A proline in a loop of the target sat at one edge of the binding site, with side chains from two binder helices gathered around it. The target was RutF, a flavin reductase (DIM6/NTAB) family NADH-FMN oxidoreductase from Umboniibacter, possibly just one domain of it, and the binder was an 84-residue miniprotein.

Target sequence: MSSTIDSQLLREALGQFPTGVTIVTALDADQQPIGMTVSSFNSVSLEPALVLWSVGREAHAFEAFNQASHTVIHVLNAKQKELCLTFATPGADKFAAADTEVNQHGIPMLKDFVARFQCKAYNRYDGGDHVILVSEIEAVEINPASTLTFHRGDFSQLG

Starting binder: SKDELLEKLKALFEKYDPVADDPEEFDKLSEEEKDAFLEAFAQYASIAGDASYLFLGASREVLEEGFKIFLKYSKKELRRLKNQ

Predicted starting complex, target first:
Amino acid sequence: MSSTIDSQLLREALGQFPTGVTIVTALDADQQPIGMTVSSFNSVSLEPALVLWSVGREAHAFEAFNQASHTVIHVLNAKQKELCLTFATPGADKFAAADTEVNQHGIPMLKDFVARFQCKAYNRYDGGDHVILVSEIEAVEINPASTLTFHRGDFSQLG
Amino acid sequence: SKDELLEKLKALFEKYDPVADDPEEFDKLSEEEKDAFLEAFAQYASIAGDASYLFLGASREVLEEGFKIFLKYSKKELRRLKNQ
């Protein structure tokens, strides 16, 4: 049929699938905090406990996340829309706006969340213009609240 | 490419110089001028940013919110776009 999928139609079609929104944090090679907003988070396995997300190869934080041995993944609550947008924005002073605490690896973790997963790297797969990062969960915390969602280009909430 | 998208956004900041220094100057633009900025921002941020396509799929309202965060918090990025 077509050798090229229409990019506008593809973006619209992908947006029909409602997602939660996460922020992933880690340290770079110089032990400086990094973070990014991710809507590609998904479960993979219960034994071992695995999750995945993908990072764009041209993202500012790509090399740091691709090489990170540990990360923290935060499922955002409905009140964290501005934080979500801040961590999605290139060049933003992300951690100046965030209330964090550090874990045993020195990684900044958001104090507010619906769920928080402390992870170690498990495997990496080519995903075209992204790399698929599979992580093993080492610790999990739940703080029930309305979950921030993204659907058809807009934010809403569930729960 | 990222470089081509950056040059497009840079050209808009050069043409509408006050926008980089004052987010309220964005509010004074025509709707067509605002759309040009938001489209360029969406394309650049979706590749260079840390959002896994969030901005490319975003409604105009969400794009405008994200762009205003870009203007407010991304001073080093804005200076690079404006002056380099």
């Amino acid at each position: 049929m077509s050798s090229t999928i229409d990019s506008q139609l593809l973006r619209e079609a992908l947006g029909q699938f409602p997602t939660g929104v996460t922020i992933v944090t880690a340290l770079d090679a110089d032990q400086q905090p990094i973070g990014m907003t991710v809507s590609s988070f998904n479960s993979v396995s219960l034994e071992p406990a695995l999750v995945l997300w993908s990072v764009g190869r041209e993202a500012h934080a790509f090399e740091a996340f691709n090489q990170a041995s540990h990360t923290v993944i935060h499922v955002l609550n409905a009140k964290q829309k501005e934080l979500c947008l801040t961590f999605a924005t290139p060049g933003a002073d992300k951690f100046a706006a965030a209330d964090t605490e550090v874990n045993q690896h020195g990684i900044p973790m958001l104090k507010d969340f619906v769920a928080r997963f402390q992870c170690k790297a498990y495997n990496r797969y080519d995903g075209g213009d992204h790399v698929i990062l599979v992580s093993e969960i080492e610790a999990v915390e739940i703080n029930p609240a309305s979950t921030l969602t993204f659907h058809r280009g807009d934010f809403s909430q569930l729960g | 490419s990222k470089d081509e998208l950056l040059e497009k956004l840079k050209a808009l900041f050069e043409k509408y110089d006050p926008v980089a220094d004052d987010p309220e100057e964005f509010d004074k633009l025509s709707e067509e001028e605002k759309d040009a900025f938001l489209e360029a921002f969406a394309q650049y941020a979706s590749i260079a940013g840390d959002a896994s396509y969030l901005f490319l799929g975003a409604s105009r309202e969400v794009l405008e919110e994200g762009f205003k965060i870009f203007l407010k918090y991304s001073k080093k990025e804005l200076r690079r776009l404006k002056n380099q």

Every structure and every effect on binding came from a computer model, and none was measured. Each variant added swaps to the best binder so far, the parent, and was compared with it.

## Variant 1

Threonine in place of Leu56, with leucine in place of Ala58, was predicted to weaken binding. Thr56 stayed against the target's Arg11 and added a hydrogen bond, while Leu58 settled on the target's Phe150 and Gly153. Elsewhere, however, the binder's Tyr53 left the target's Asp129 and His130, and its Ile47 lost a backbone hydrogen bond to Ala59. Those losses may have outweighed the gains, and the parent stayed.

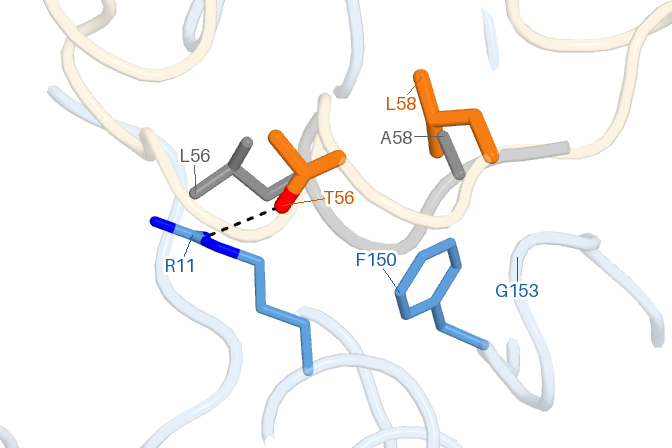
Threonine in place of Leu56 and leucine in place of Ala58, with old side chains gray, new ones orange and the target's Arg11, Phe150 and Gly153 blue. Dashes in these pictures mark polar contacts in a single prediction; some don't hold up in repeat predictions, and the text doesn't count them.

## Variant 2

Aspartate in place of Ala45 and serine in place of Glu65 were together predicted to be damaging. Ala45 had rested on the target's loop proline, Pro90, which the charged aspartate only grazed. Serine, short and neutral, gave up Glu65's salt bridge to the target's Lys81. Backbone hydrogen bonds to the target's Ala59 and His60 also disappeared, and neither swap was kept.

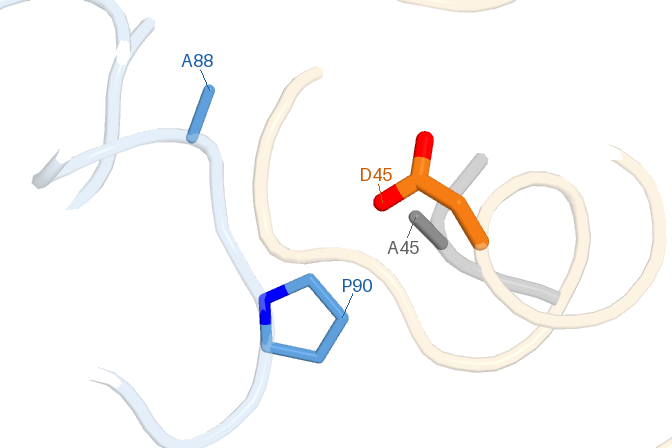
Aspartate in place of Ala45, beside the target's Ala88 and Pro90.

## Variant 3

Next came tyrosine in place of Ile47, methionine in place of Asp50 and valine in place of Ala51. Binding was predicted to weaken sharply. Tyr47 still touched the target's Glu58 but lacked the backbone bond to Ala59. Met50 lost the aspartate's salt bridge to the target's Lys94 and its backbone bonds to Thr37 and Ala88, while Val51 moved from Ala88 to Val38. Larger side chains apparently shifted this stretch, and the variant was dropped.

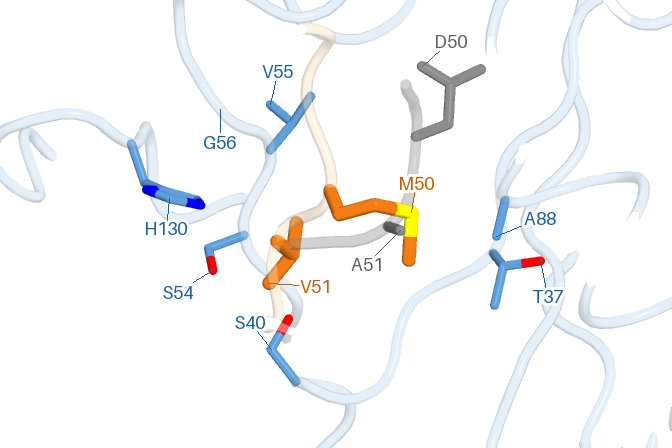
Methionine in place of Asp50 and valine in place of Ala51, with the old binder overlaid on the new pose, near the target's Thr37, Ala88 and His130.

## Variant 4

Methionine in place of Tyr44, valine in place of Ser59 and tyrosine in place of Ile69 were predicted to be severely damaging. In the parent, Tyr44 had lain on the target's Pro90, Ser59 had hydrogen-bonded to its Gly153 and Asp154, and Ile69 had covered its Leu85, Thr86 and Thr89. The variant could not be placed reliably, so no new contacts could explain the result. The parent remained.

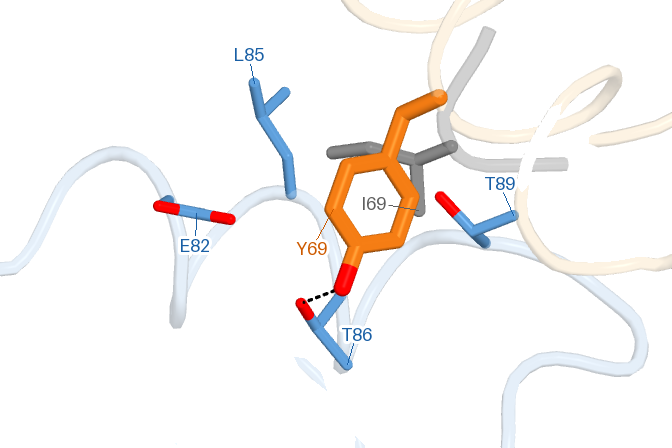
Tyrosine in place of Ile69, near the target's Leu85, Thr86 and Thr89.

## Variant 5

With tyrosine in place of Asp50 and threonine in place of Ala58, a large loss of binding was predicted. Tyr50 kept contact with the target's Met36 but none of the aspartate's polar links. Thr58 gained a hydrogen bond to the backbone of the target's Gly153, while the binder's Ser59 lost one there, so little seemed gained in return. Both swaps were discarded.

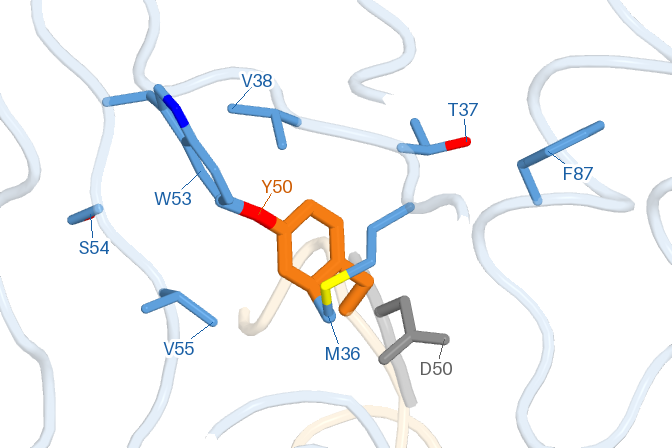
Tyrosine in place of Asp50, among the target's Met36, Thr37 and Val38.

## Variant 6

Leucine in place of Gly57, with tryptophan in place of Phe70, was predicted to strengthen binding. Glycine had only brushed the target, whereas leucine reached its Arg11 and Phe150. Tryptophan kept the phenylalanine's seat on the target's Thr89 and Pro90 and added a hydrogen bond to the proline's backbone, something its ring NH allows. Either or both could have helped, and this became the parent. In its model, the binder's Asp50 no longer made its polar links, and Ala51 now met the target's Val55 and His130.

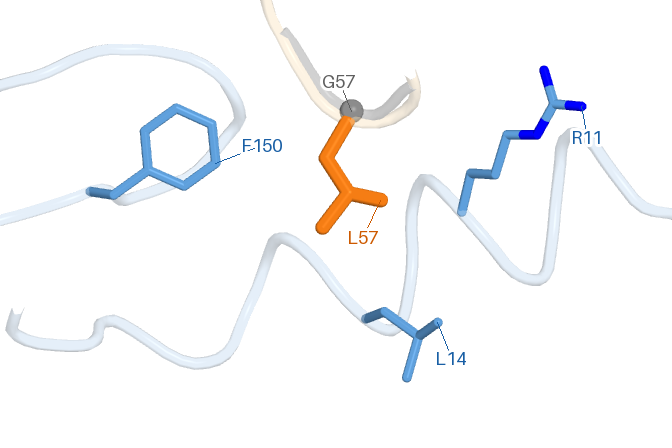
Leucine in place of Gly57, with the target's Arg11, Leu14 and Phe150.

## Variant 7

Lysine in place of Tyr44, serine in place of Asp50 and arginine in place of Tyr53 were predicted to weaken binding greatly. Tyr44 had engaged the target's His60 and Pro90, Asp50 its Ala88, and Tyr53 its Asp129 and His130. Lysine and serine found no lasting partner, and arginine only skimmed the target's Ser39. Flexible, charged chains seemed poor substitutes for rings that both packed and hydrogen-bonded. The parent was retained.

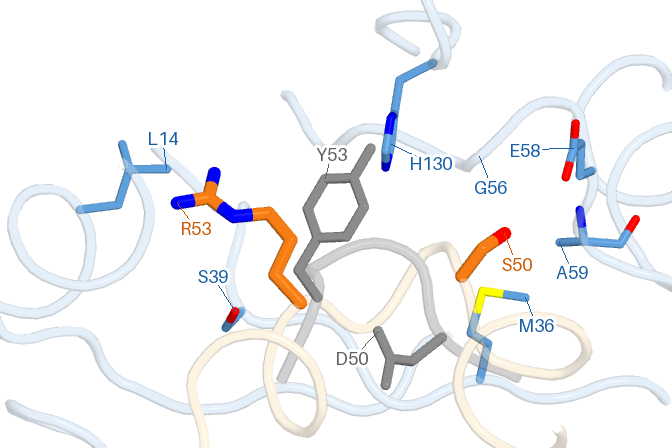
Serine in place of Asp50 and arginine in place of Tyr53, near the target's Met36, Ser39 and His130.

## Variant 8

Valine in place of Ala48, phenylalanine in place of Leu57 and methionine in place of Glu65 were predicted to be damaging. Val48 added packing on the target's His60, and Phe57 reached its Leu14. Met65 stayed on the target's Leu85 but could not pair with Lys81, and the binder's Ala51 let go of Val55 and His130. Extra hydrophobic contact apparently did not repay the lost polar bonds, and nothing was carried forward.

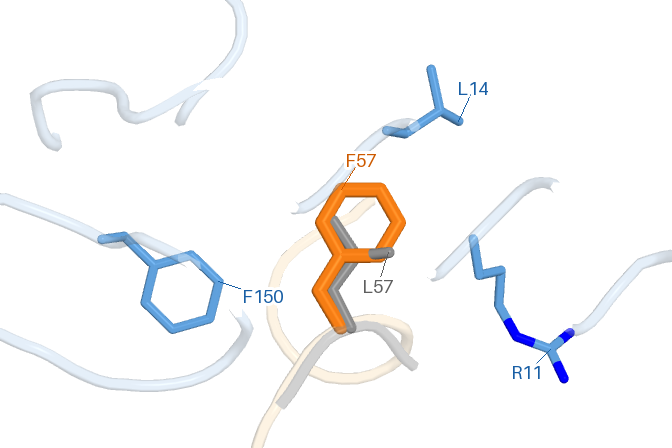
Phenylalanine in place of Leu57, with the target's Arg11, Leu14 and Phe150.

## Variant 9

For phenylalanine in place of Leu54, valine in place of Leu56 and leucine in place of Gly66, the prediction was much weaker binding. Phe54 extended from the target's Phe150 to Leu85, Ala88 and Phe155, Val56 stayed on its Arg11, and Leu66 pressed on its Leu85. These contacts did not explain the drop, though added bulk may have displaced the binder, which lost hydrogen bonds to the target's Glu58 and His60. The parent stood.

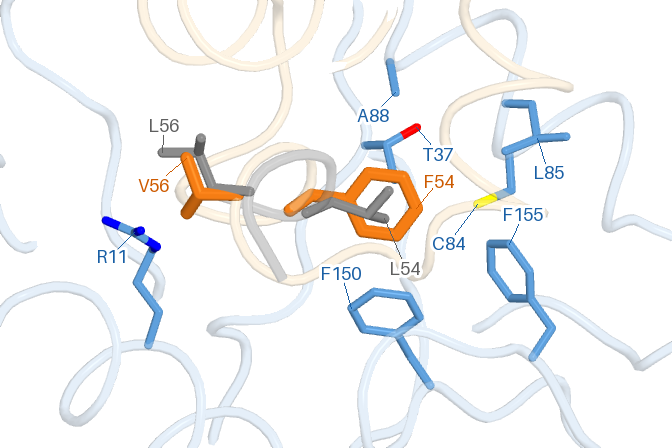
Phenylalanine in place of Leu54 and valine in place of Leu56, near the target's Arg11, Leu85, Phe150 and Phe155.

## Variant 10

Methionine in place of Ile47, with aspartate in place of Phe55, was predicted to be highly damaging. Met47 hardly reached the target's Glu58 and lost the backbone bond to Ala59. Phe55 had covered the target's Leu85, Ala88 and Thr89, a largely nonpolar patch that aspartate abandoned, probably because a charge is costly to bury there. Neither swap was adopted.

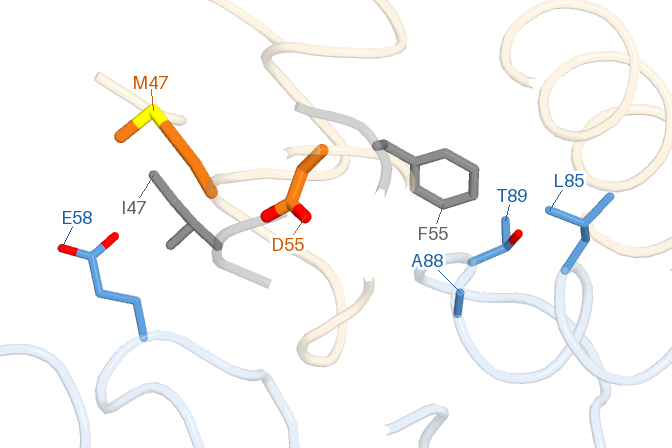
Aspartate in place of Phe55 and methionine in place of Ile47, with the target's Glu58, Leu85, Ala88 and Thr89.

## Variant 11

Serine in place of Gly49 and phenylalanine in place of Ala51 were predicted to weaken binding substantially. Gly49 had lain lightly along the target's Pro90 loop, but serine touched its Ala59 instead. Phe51 left the target's Val55 and His130 for Thr89 and Pro90. That relocation suggested there was no room for a ring at the original spot, and the parent was kept.

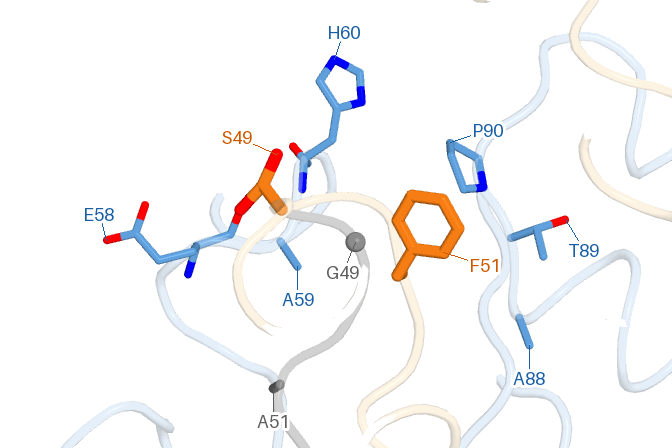
Phenylalanine in place of Ala51 and serine in place of Gly49, with the old binder overlaid on the new pose, near the target's Ala59, Thr89 and Pro90.

## Variant 12

Glutamate in place of Asp27 and alanine in place of Ser74 were predicted to be advantageous. Position 27 had no stable target contact before or after, and alanine gave up the serine's hydrogen bond to the backbone of the target's Ala92. With other contacts both gained and lost, the interface offered no clear explanation. Both new residues favor helices, which may have steadied the binder. This variant became the parent.

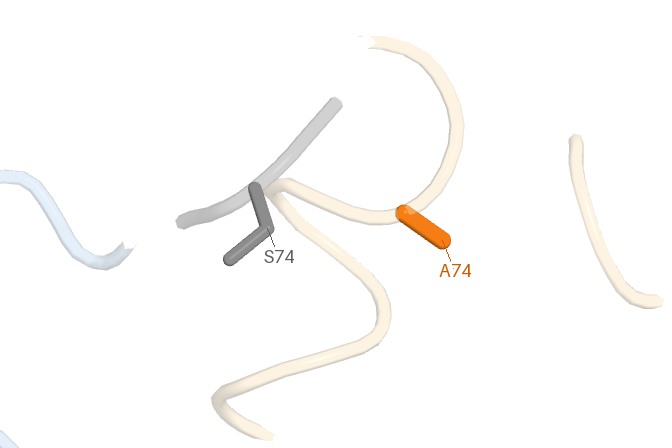
Alanine in place of Ser74, with the old binder overlaid on the new pose and no target residue close enough to draw.

## Variant 13

Glutamine in place of Asp50, tyrosine in place of Phe55 and asparagine in place of Glu65 were predicted to be very damaging. Gln50 leaned on the target's Ala88, which aspartate had only grazed, and Tyr55 added hydrogen bonds to its Leu85 backbone and Thr89. Asn65, however, lost the salt bridge to the target's Lys81, and the binder's Glu77 left His60, Pro90 and Gly91. These losses plausibly dominated, and the swaps were set aside.

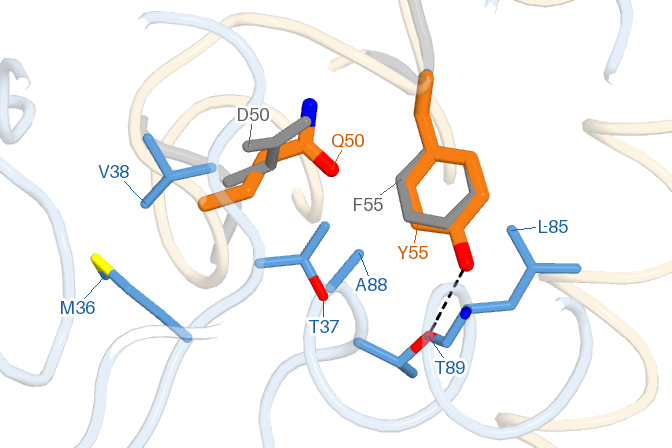
Tyrosine in place of Phe55 and glutamine in place of Asp50, near the target's Met36, Leu85, Ala88 and Thr89.

## Variant 14

Threonine in place of Tyr53, with histidine in place of Trp70, was predicted to weaken binding markedly. Threonine lost the tyrosine's hold on the target's Asp129 and His130. Histidine still touched the target's Thr89 but neither packed on nor hydrogen-bonded to Pro90. Both positions seemed to need the reach of a larger ring, so the parent was unchanged.

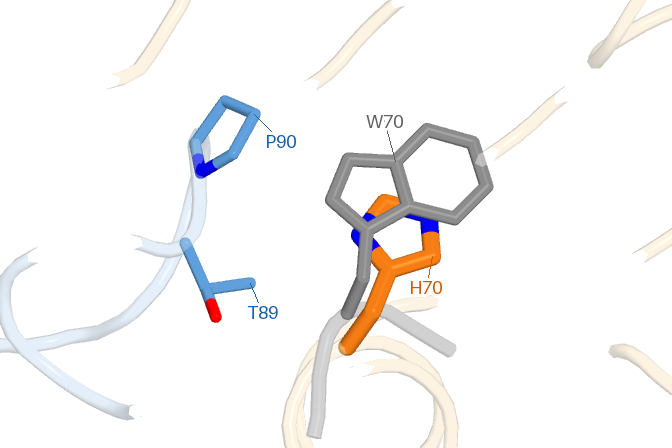
Histidine in place of Trp70, beside the target's Thr89 and Pro90.

## Variant 15

Glycine in place of Asp17, leucine in place of Ile47 and glycine in place of Ala51 were predicted to strengthen binding. Position 17 remained without a steady target partner. Unlike tyrosine and methionine earlier, Leu47 preserved both the packing on the target's Glu58 and the backbone bond to Ala59. Gly51 shed contact with the target's Val55 but kept the backbone bond to His130, while the binder's Ala48 gained packing on His60 and Leu54 on Phe155. Glycine perhaps let the loop settle better, and all three swaps were kept.

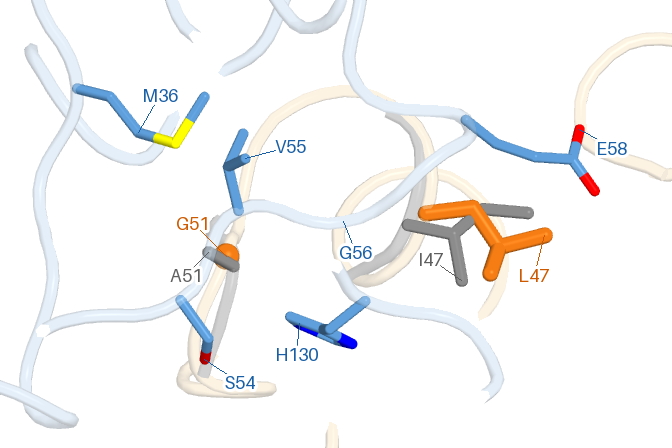
Glycine in place of Ala51 and leucine in place of Ile47, near the target's Val55, Glu58 and His130.

## The final binder and the site

That last variant was the best overall, with a confidently modelled interface and far stronger predicted binding than the start. It had acquired Gly17, Glu27, Leu47, Gly51, Leu57, Trp70 and Ala74.

Final binder: SKDELLEKLKALFEKYGPVADDPEEFEKLSEEEKDAFLEAFAQYASLAGDGSYLFLLASREVLEEGFKIWLKYAKKELRRLKNQ

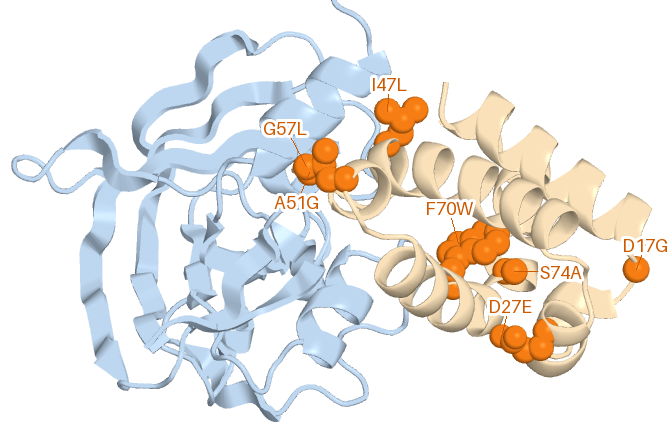
The final complex, with the target pale blue, the binder pale orange and side chains that differ from the start as orange spheres.

No swap was tested alone, so preferences at single positions remained inferences. The predictions favored large rings around the target's Pro90, supplied by the binder's Tyr44 and Trp70. In the binder's loop, they favored Tyr53 against the target's Asp129 and His130, Phe55 on its Leu85 and Ala88, and leucines at 54, 56 and 57 across its Arg11, Phe150 and Phe155.

The favored polar anchors were the binder's Glu65 opposite the target's Lys81 and its Ser59 beside Gly153 and Asp154. Leucine or isoleucine at binder position 47, with alanine at 48, suited the backbone pairing with the target's Ala59 and His60. Asp50 also appeared worth keeping, although its final contacts did not show why.

The predictions argued against bulk at binder positions 49 and 51, charge at 45 and 55, replacing the tyrosines at 44 and 53, and neutral residues at 65. Above all, they favored new packing that left the existing hydrogen bonds and the Lys81 salt bridge largely intact.